The target is a bacterial macro domain-containing protein.

Target sequence: MANMDIVITELGASSNANINKIKLVLGDITAQDTDAIVSLIPQSLEISGRINQALMKKAGAELDDFILENMYQPKAGDVYALPNFGLPCRNIILSVRPNWKSDFEREDKHLVMCVRKVVVLAKCMLLRSVAFPPLAAGHKGYGKGRAARLLIQGILDRMDDRFDEVRIVCPDQATFDSYAAKLKAKGWRG

Starting minibinder: SIYDLSEEEKEKYFEKLEELAREEFADLDDSDSDPDPSDSDDNGISVDAWFLGNGNFVIKISN

In silico complex, binder last:
Amino acid sequence: MANMDIVITELGASSNANINKIKLVLGDITAQDTDAIVSLIPQSLEISGRINQALMKKAGAELDDFILENMYQPKAGDVYALPNFGLPCRNIILSVRPNWKSDFEREDKHLVMCVRKVVVLAKCMLLRSVAFPPLAAGHKGYGKGRAARLLIQGILDRMDDRFDEVRIVCPDQATFDSYAAKLKAKGWRG
Amino acid sequence: SIYDLSEEEKEKYFEKLEELAREEFADLDDSDSDPDPSDSDDNGISVDAWFLGNGNFVIKISN
Repeated sequence: MANMDIVITELGASSNANINKIKLVLGDITAQDTDAIVSLIPQSLEISGRINQALMKKAGAELDDFILENMYQPKAGDVYALPNFGLPCRNIILSVRPNWKSDFEREDKHLVMCVRKVVVLAKCMLLRSVAFPPLAAGHKGYGKGRAARLLIQGILDRMDDRFDEVRIVCPDQATFDSYAAKLKAKGWRG
Repeated sequence: SIYDLSEEEKEKYFEKLEELAREEFADLDDSDSDPDPSDSDDNGISVDAWFLGNGNFVIKISN
């Protein structure tokens, strides 16, 4: 074996280490027992979409009351780490997302930044596992492939070796297949 | 677990978390911000934490 082959092999293994801690799950984000689960919420606090409404249904009025009492004029990029409100996780992380606008290039950067901020918060809290829902579920402006790229980019941008696991929890097979394809394109061994 | 910490240990946990968050969020914000001379040196990070009853807590970070 040439020394170049050894260096390439070791570098390749190192560059792939964090991506293989990503787990793709077909299931319900509210059932995950990770240290945190994530929900992206609008600045208006008008909660919509199947995943966010399932969270509000499972966590009940206590989460609603918290949001009304504590989230005054939230800005895109704000992050909150909350208690579990009776869910199996240890914390719920709310990420305030940008409003959906026609300038998708700017919105892509803001969405990736929201994901990066969640990962950074989890690191500062010394959490070892986090579960994400798919991005932009139900928003007609984002296809599943684009949403998958943005979420995976944001996770990998700030994920490091302290995490045991980062889950991406997909509510249906079509979403799961789209995320799997994007992960495999980056060397994910599944 | 943070939920099992004494009040003194909780204060130390939050102080350390605030220090790390200010450093980590400032680094993140600088790398992706558009240039703006009025904001270039101000990280503007606000880190708040408060403890709820029963050992629960909230952390808010904004910038």

All structures and outcomes here are computed from models of the binding interface, not measured.

The first mutant, E24->N/S62->E, is predicted to weaken binding. In the binder's helix, E24 rests against target V120 and C124, which the shorter asparagine hardly reaches. On the binder's second strand, E62 puts a negative charge beside target D78. Lost packing and repulsion are both plausible costs, and the starting sequence remains the working design.

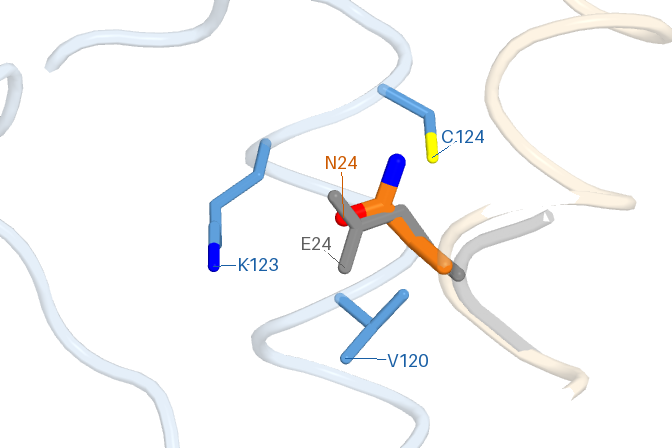
E24->N near target V120, K123 and C124, with the old side chain gray, the new one orange and target residues blue. These views use one predicted model apiece and draw its polar contacts as dashes; the text goes by what most predictions agree on, which may be fewer bonds.

Predicted binding with Y3->E/D32->Y/W50->K holds about level. The new loop tyrosine, Y32, meets target H110, but binder position 3 loses its hydrogen bond to the backbone of target R90, and position 50 on the first strand leaves target F66 and N70. Gains and losses may cancel, and the mutant is not kept.

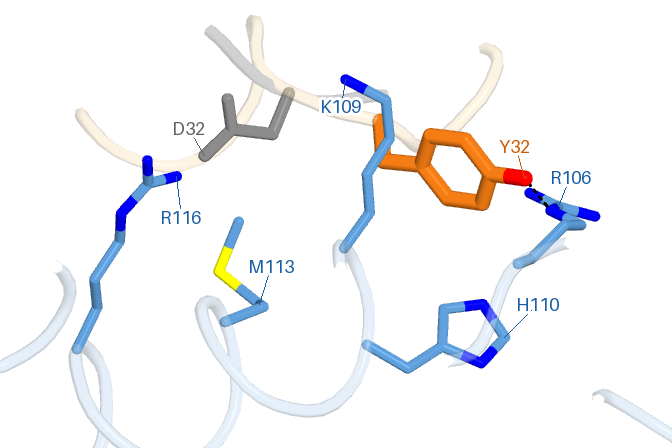
D32->Y with target K109, H110, M113 and R116.

In silico, D29->L/D32->Y/I61->V should raise affinity. Where binder D32 had no stable partner, Y32 now lies against target R116 and D157 and hydrogen bonds to the latter's backbone. Binder V61 keeps the strand's backbone bond to target V79 and packs there instead of on L121, while L29 in the helix makes no lasting contact. Binder D27 and S31 also gain a salt bridge and a hydrogen bond, respectively, to target R158. Better anchoring around the helix's end may explain the gain, though no single mutation can be credited. All three enter the working design.

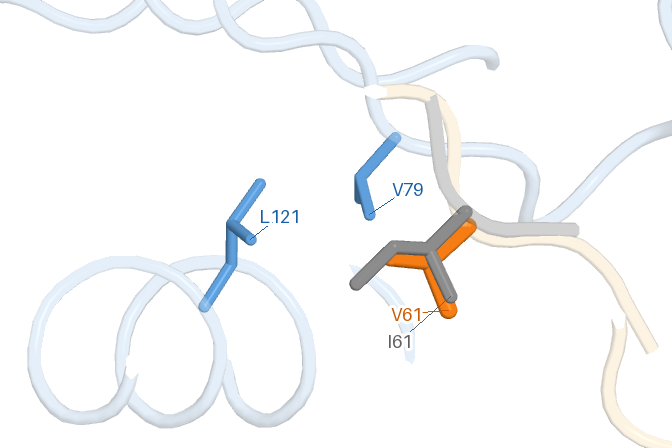
I61->V with target V79 and L121.

F57->L/K60->E is worth a look, because it impairs modelled binding. On the second strand, either residue at 57 only grazes the target, and E60 adds a hydrogen bond while staying against target Y80. These contacts do not explain the loss, although an acid near target D78 may be unwelcome. Neither mutation is kept.

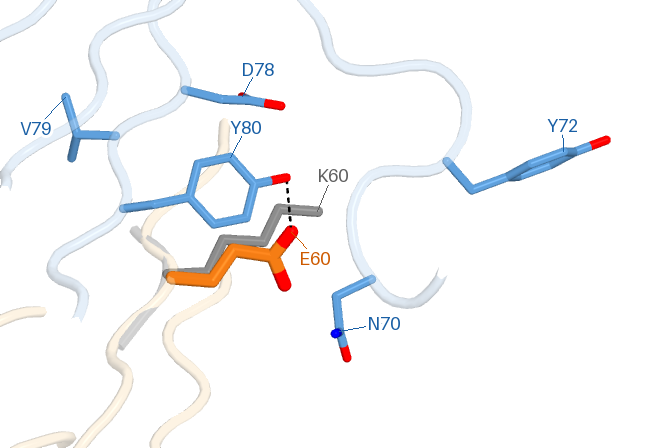
K60->E with target Y72, D78 and Y80.

For F25->E/V61->G, the computed effect is strongly unfavorable, and the binder can no longer be placed reliably. In the working design, F25 sits among target V79, K117, V120 and L121, and V61 also covers V79. A charge at one position and no side chain at the other probably dismantle this hydrophobic center. The mutant is dropped.

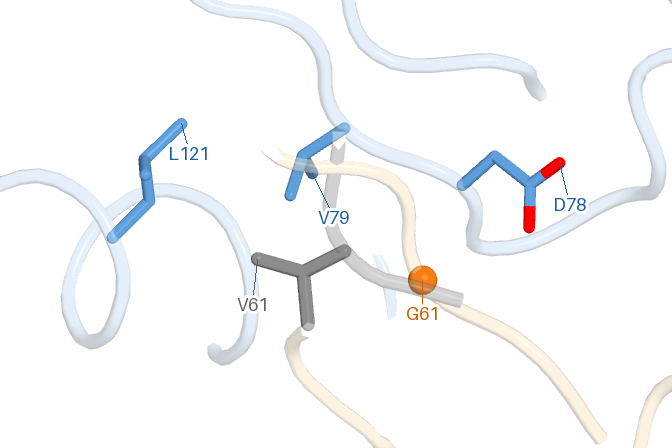
V61->G with target D78, V79 and L121.

Binding after Y32->E/D42->G/S62->Q is predicted to be much weaker. Binder E32 touches target M113 but gives up the tyrosine's hold on R116 and D157. Binder Q62 preserves the hydrogen bond to target D78, and loop position 42 has no stable contact either way. Losing the ring is the likeliest cause, and the working design stands.

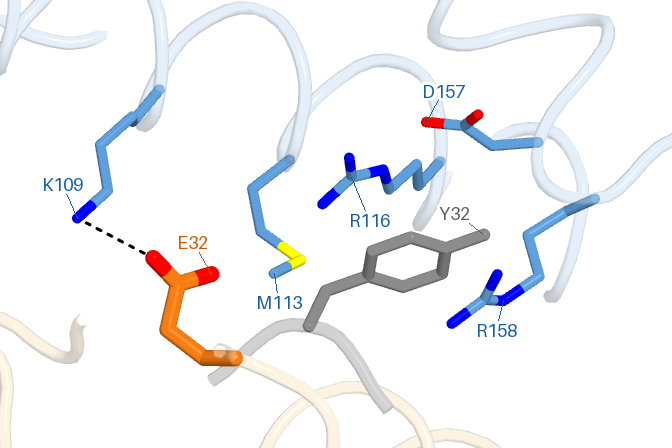
Y32->E with target M113, R116, D157 and R158.

My expectation from the model is that S1->P/V58->H weakens binding. The binder's terminal proline gains contact with target R90. On the second strand, V58 lies against target F66 and L82, whereas histidine keeps F66 and trades L82 for N70. A polar ring may suit this hydrophobic spot less well, and both mutations are set aside.

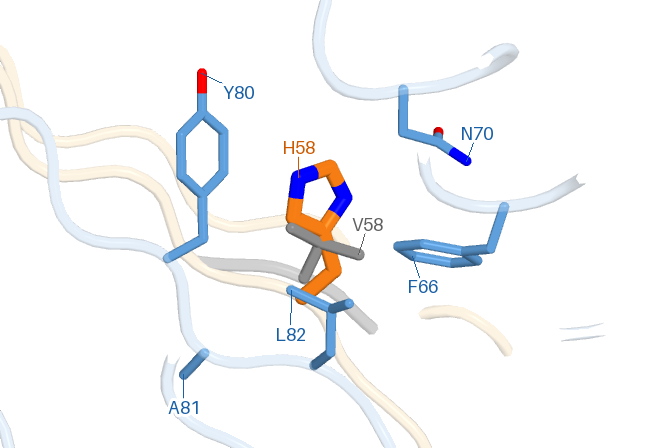
V58->H with target F66, N70 and L82.

Computed binding with D27->S/L28->M/D39->E worsens. Binder M28 reaches the same target residues as leucine, namely M113, R116, K117 and R158, but S27 forfeits the salt bridge to R158. A new bridge from binder loop residue E39 to target R106 apparently does not compensate, and nothing is carried forward.

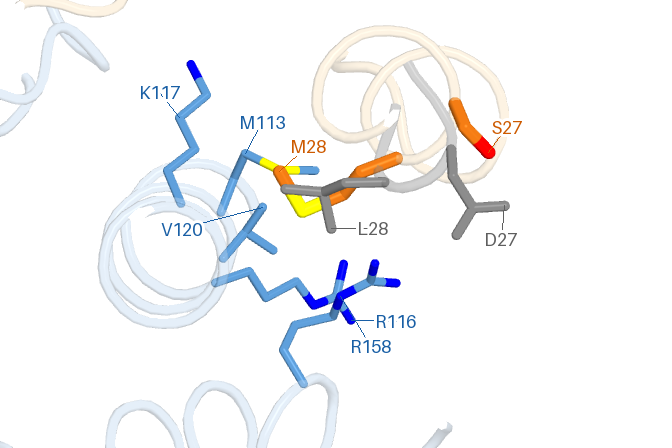
D27->S/L28->M with target M113, R116, K117 and R158.

In silico, F57->Y/K60->H should increase affinity. Where binder F57 only brushed the surface, tyrosine hydrogen bonds to target N91 and leans on M125. Binder K60 simply lay against target Y80, while histidine packs against and hydrogen bonds to both D78 and Y80. Rings bearing polar groups seem to suit these mixed surfaces. Binder A21 also meets target C124, and binder P35 settles on target K109 and H110. Both mutations join the working design, their separate contributions unknown.

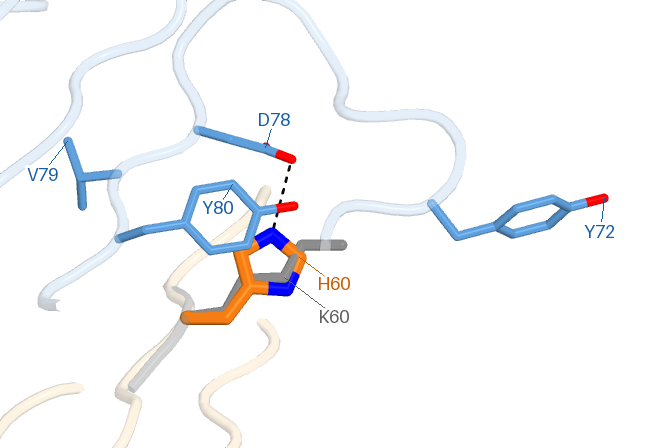
K60->H with target Y72, D78, V79 and Y80.

A21->I/F25->E/D36->W deserves attention, because it sharply impairs predicted binding. Binder I21 adds contact with target V120, and W36 in the loop spreads over a patch including target H110, M113 and C114. Yet E25 scarcely engages the site that phenylalanine filled, and binder D27 loses its bridge to target R158. Added bulk elsewhere seems unable to replace the central ring, and the mutant is discarded.

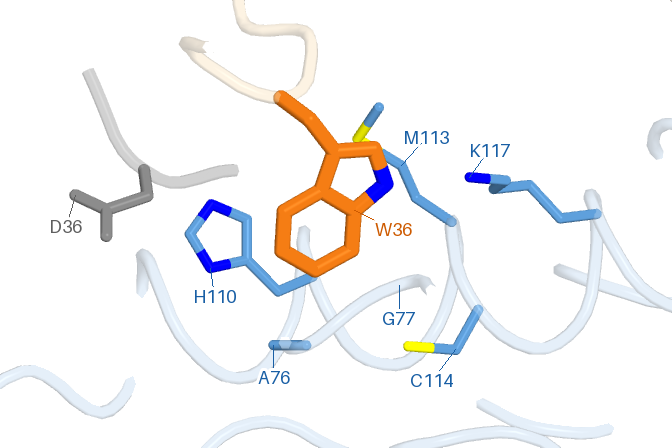
D36->W with target A76, G77, H110, M113 and C114, the old binder overlaid on the new pose.

The modelled effect of E24->D/F25->L is strongly unfavorable. Binder position 24 shifts from target C124 to V120, and L25 keeps target K117 and V120 but no longer reaches V79 or L121. This suggests that position 25 needs size as well as hydrophobicity, although the shorter acid may share the blame. The working design is unchanged.

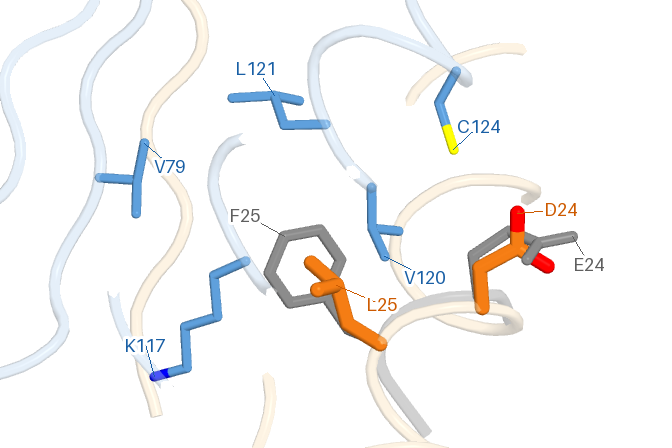
E24->D/F25->L with target V79, K117, V120, L121 and C124.

Binding after L29->D/Y57->L/H60->K is expected to be much weaker. In the current working design, L29 rests on target M113, a contact that aspartate loses. Binder L57 gives up target N91 and M125, and K60 retains packing on target Y80 without histidine's hydrogen bonds. Helix and strand appear to loosen together, and the mutant is not kept.

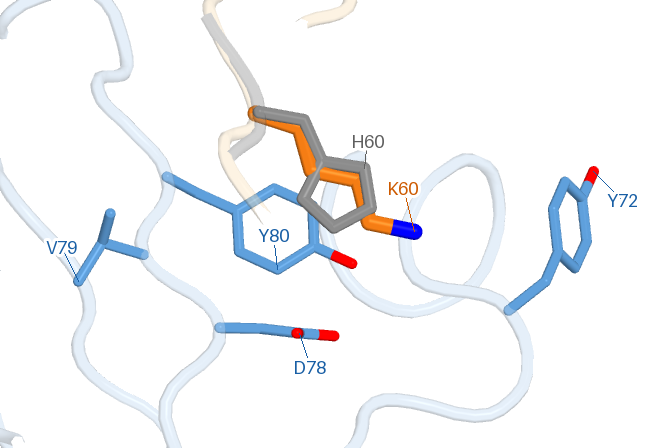
H60->K with target Y72, D78, V79 and Y80.

My guess from the prediction is that Y13->W/E24->D/L29->D greatly weakens binding. All three lie in the binder's helix: W13 loses a marginal contact with target M125, D24 pulls back from target C124, and D29 leaves target M113. As in the previous mutant carrying D29, binder S31 and Y32 lose target R158 and R116, respectively, so leucine may help position the neighboring residues. The working design stays.

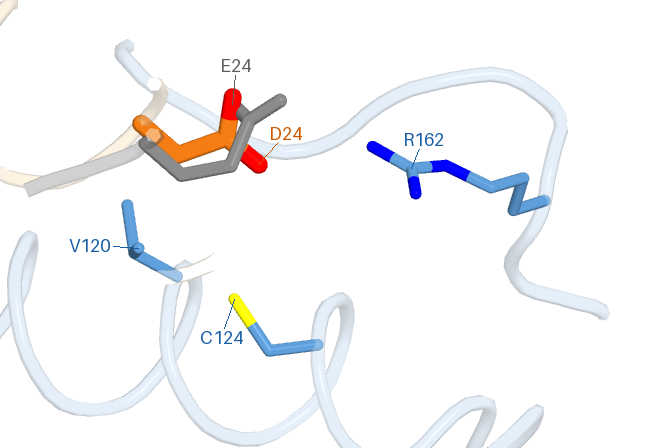
E24->D with target V120, C124 and R162.

Modelled binding with Y3->L/D27->I/L29->S worsens. Binder position 3 has no stable partner before or after. Binder I27 cannot form the salt bridge to target R158, and S29 loses the packing on target M113. The helix's end seems to need both its charge and its hydrophobic contact, and these mutations are left behind.

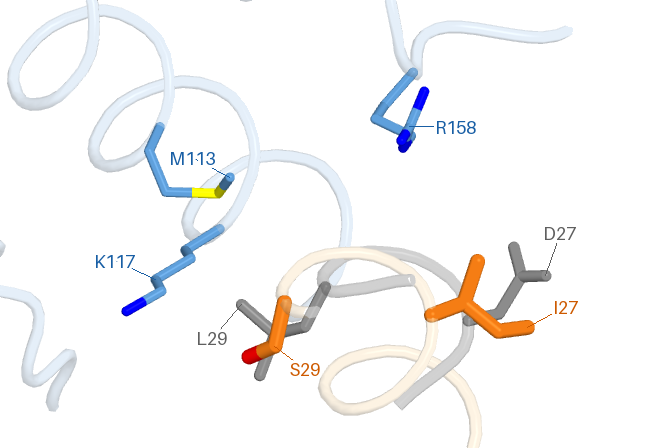
D27->I/L29->S with target M113, K117 and R158.

In silico, Y32->D/D36->E/H60->K should lower affinity. Binder D32 forms a salt bridge with target R116 and touches M113, but the tyrosine's packing on R116 and D157 is gone. In the same loop, position 36 loses its faint contacts and P35 stops packing against target K109 and H110. Binder K60 again lacks the hydrogen bonds to target D78 and Y80. The new bridge apparently cannot offset these losses, and the mutant is dropped.

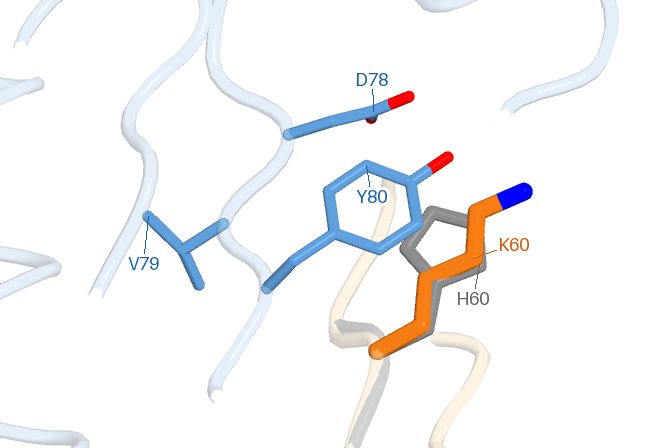
H60->K with target D78, V79 and Y80.

The best design overall carries D29->L/D32->Y/F57->Y/K60->H/I61->V. It is predicted to bind far better than the start, with moderate confidence in its interface.

Final sequence: SIYDLSEEEKEKYFEKLEELAREEFADLLDSYSDPDPSDSDDNGISVDAWFLGNGNYVIHVSN

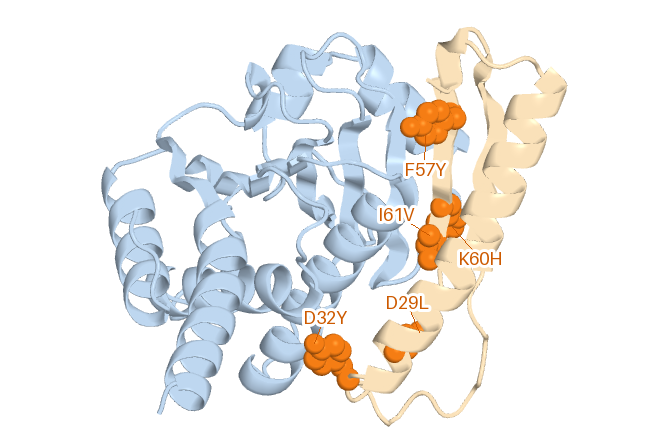
The final complex, with the target pale blue, the binder pale orange and side chains that differ from the start as orange spheres.

The predictions favor a binder that lays a helix along the target's M113 to M125 surface and pairs a strand, through the backbones of I59 and V61, with target A81 and V79. The binder's helix does best with a large aromatic at 25, supported by the reach of glutamate at 24, leucines at 28 and 29, and an acid at 27 facing target R158. In the following loop, tyrosine at 32 fares better than either acid. The strand favors valines at 58 and 61, hydrogen-bonding rings at 57 and 60, and a small neutral residue at 62 beside target D78.

Because the mutations come in groups, each preference is an inference. The predictions argue most strongly against charging or shrinking binder F25. They also disfavor shortening binder position 24, removing the charge at 27, making 29 or 58 polar, stripping the side chain from 61, and placing acids at 60 or 62.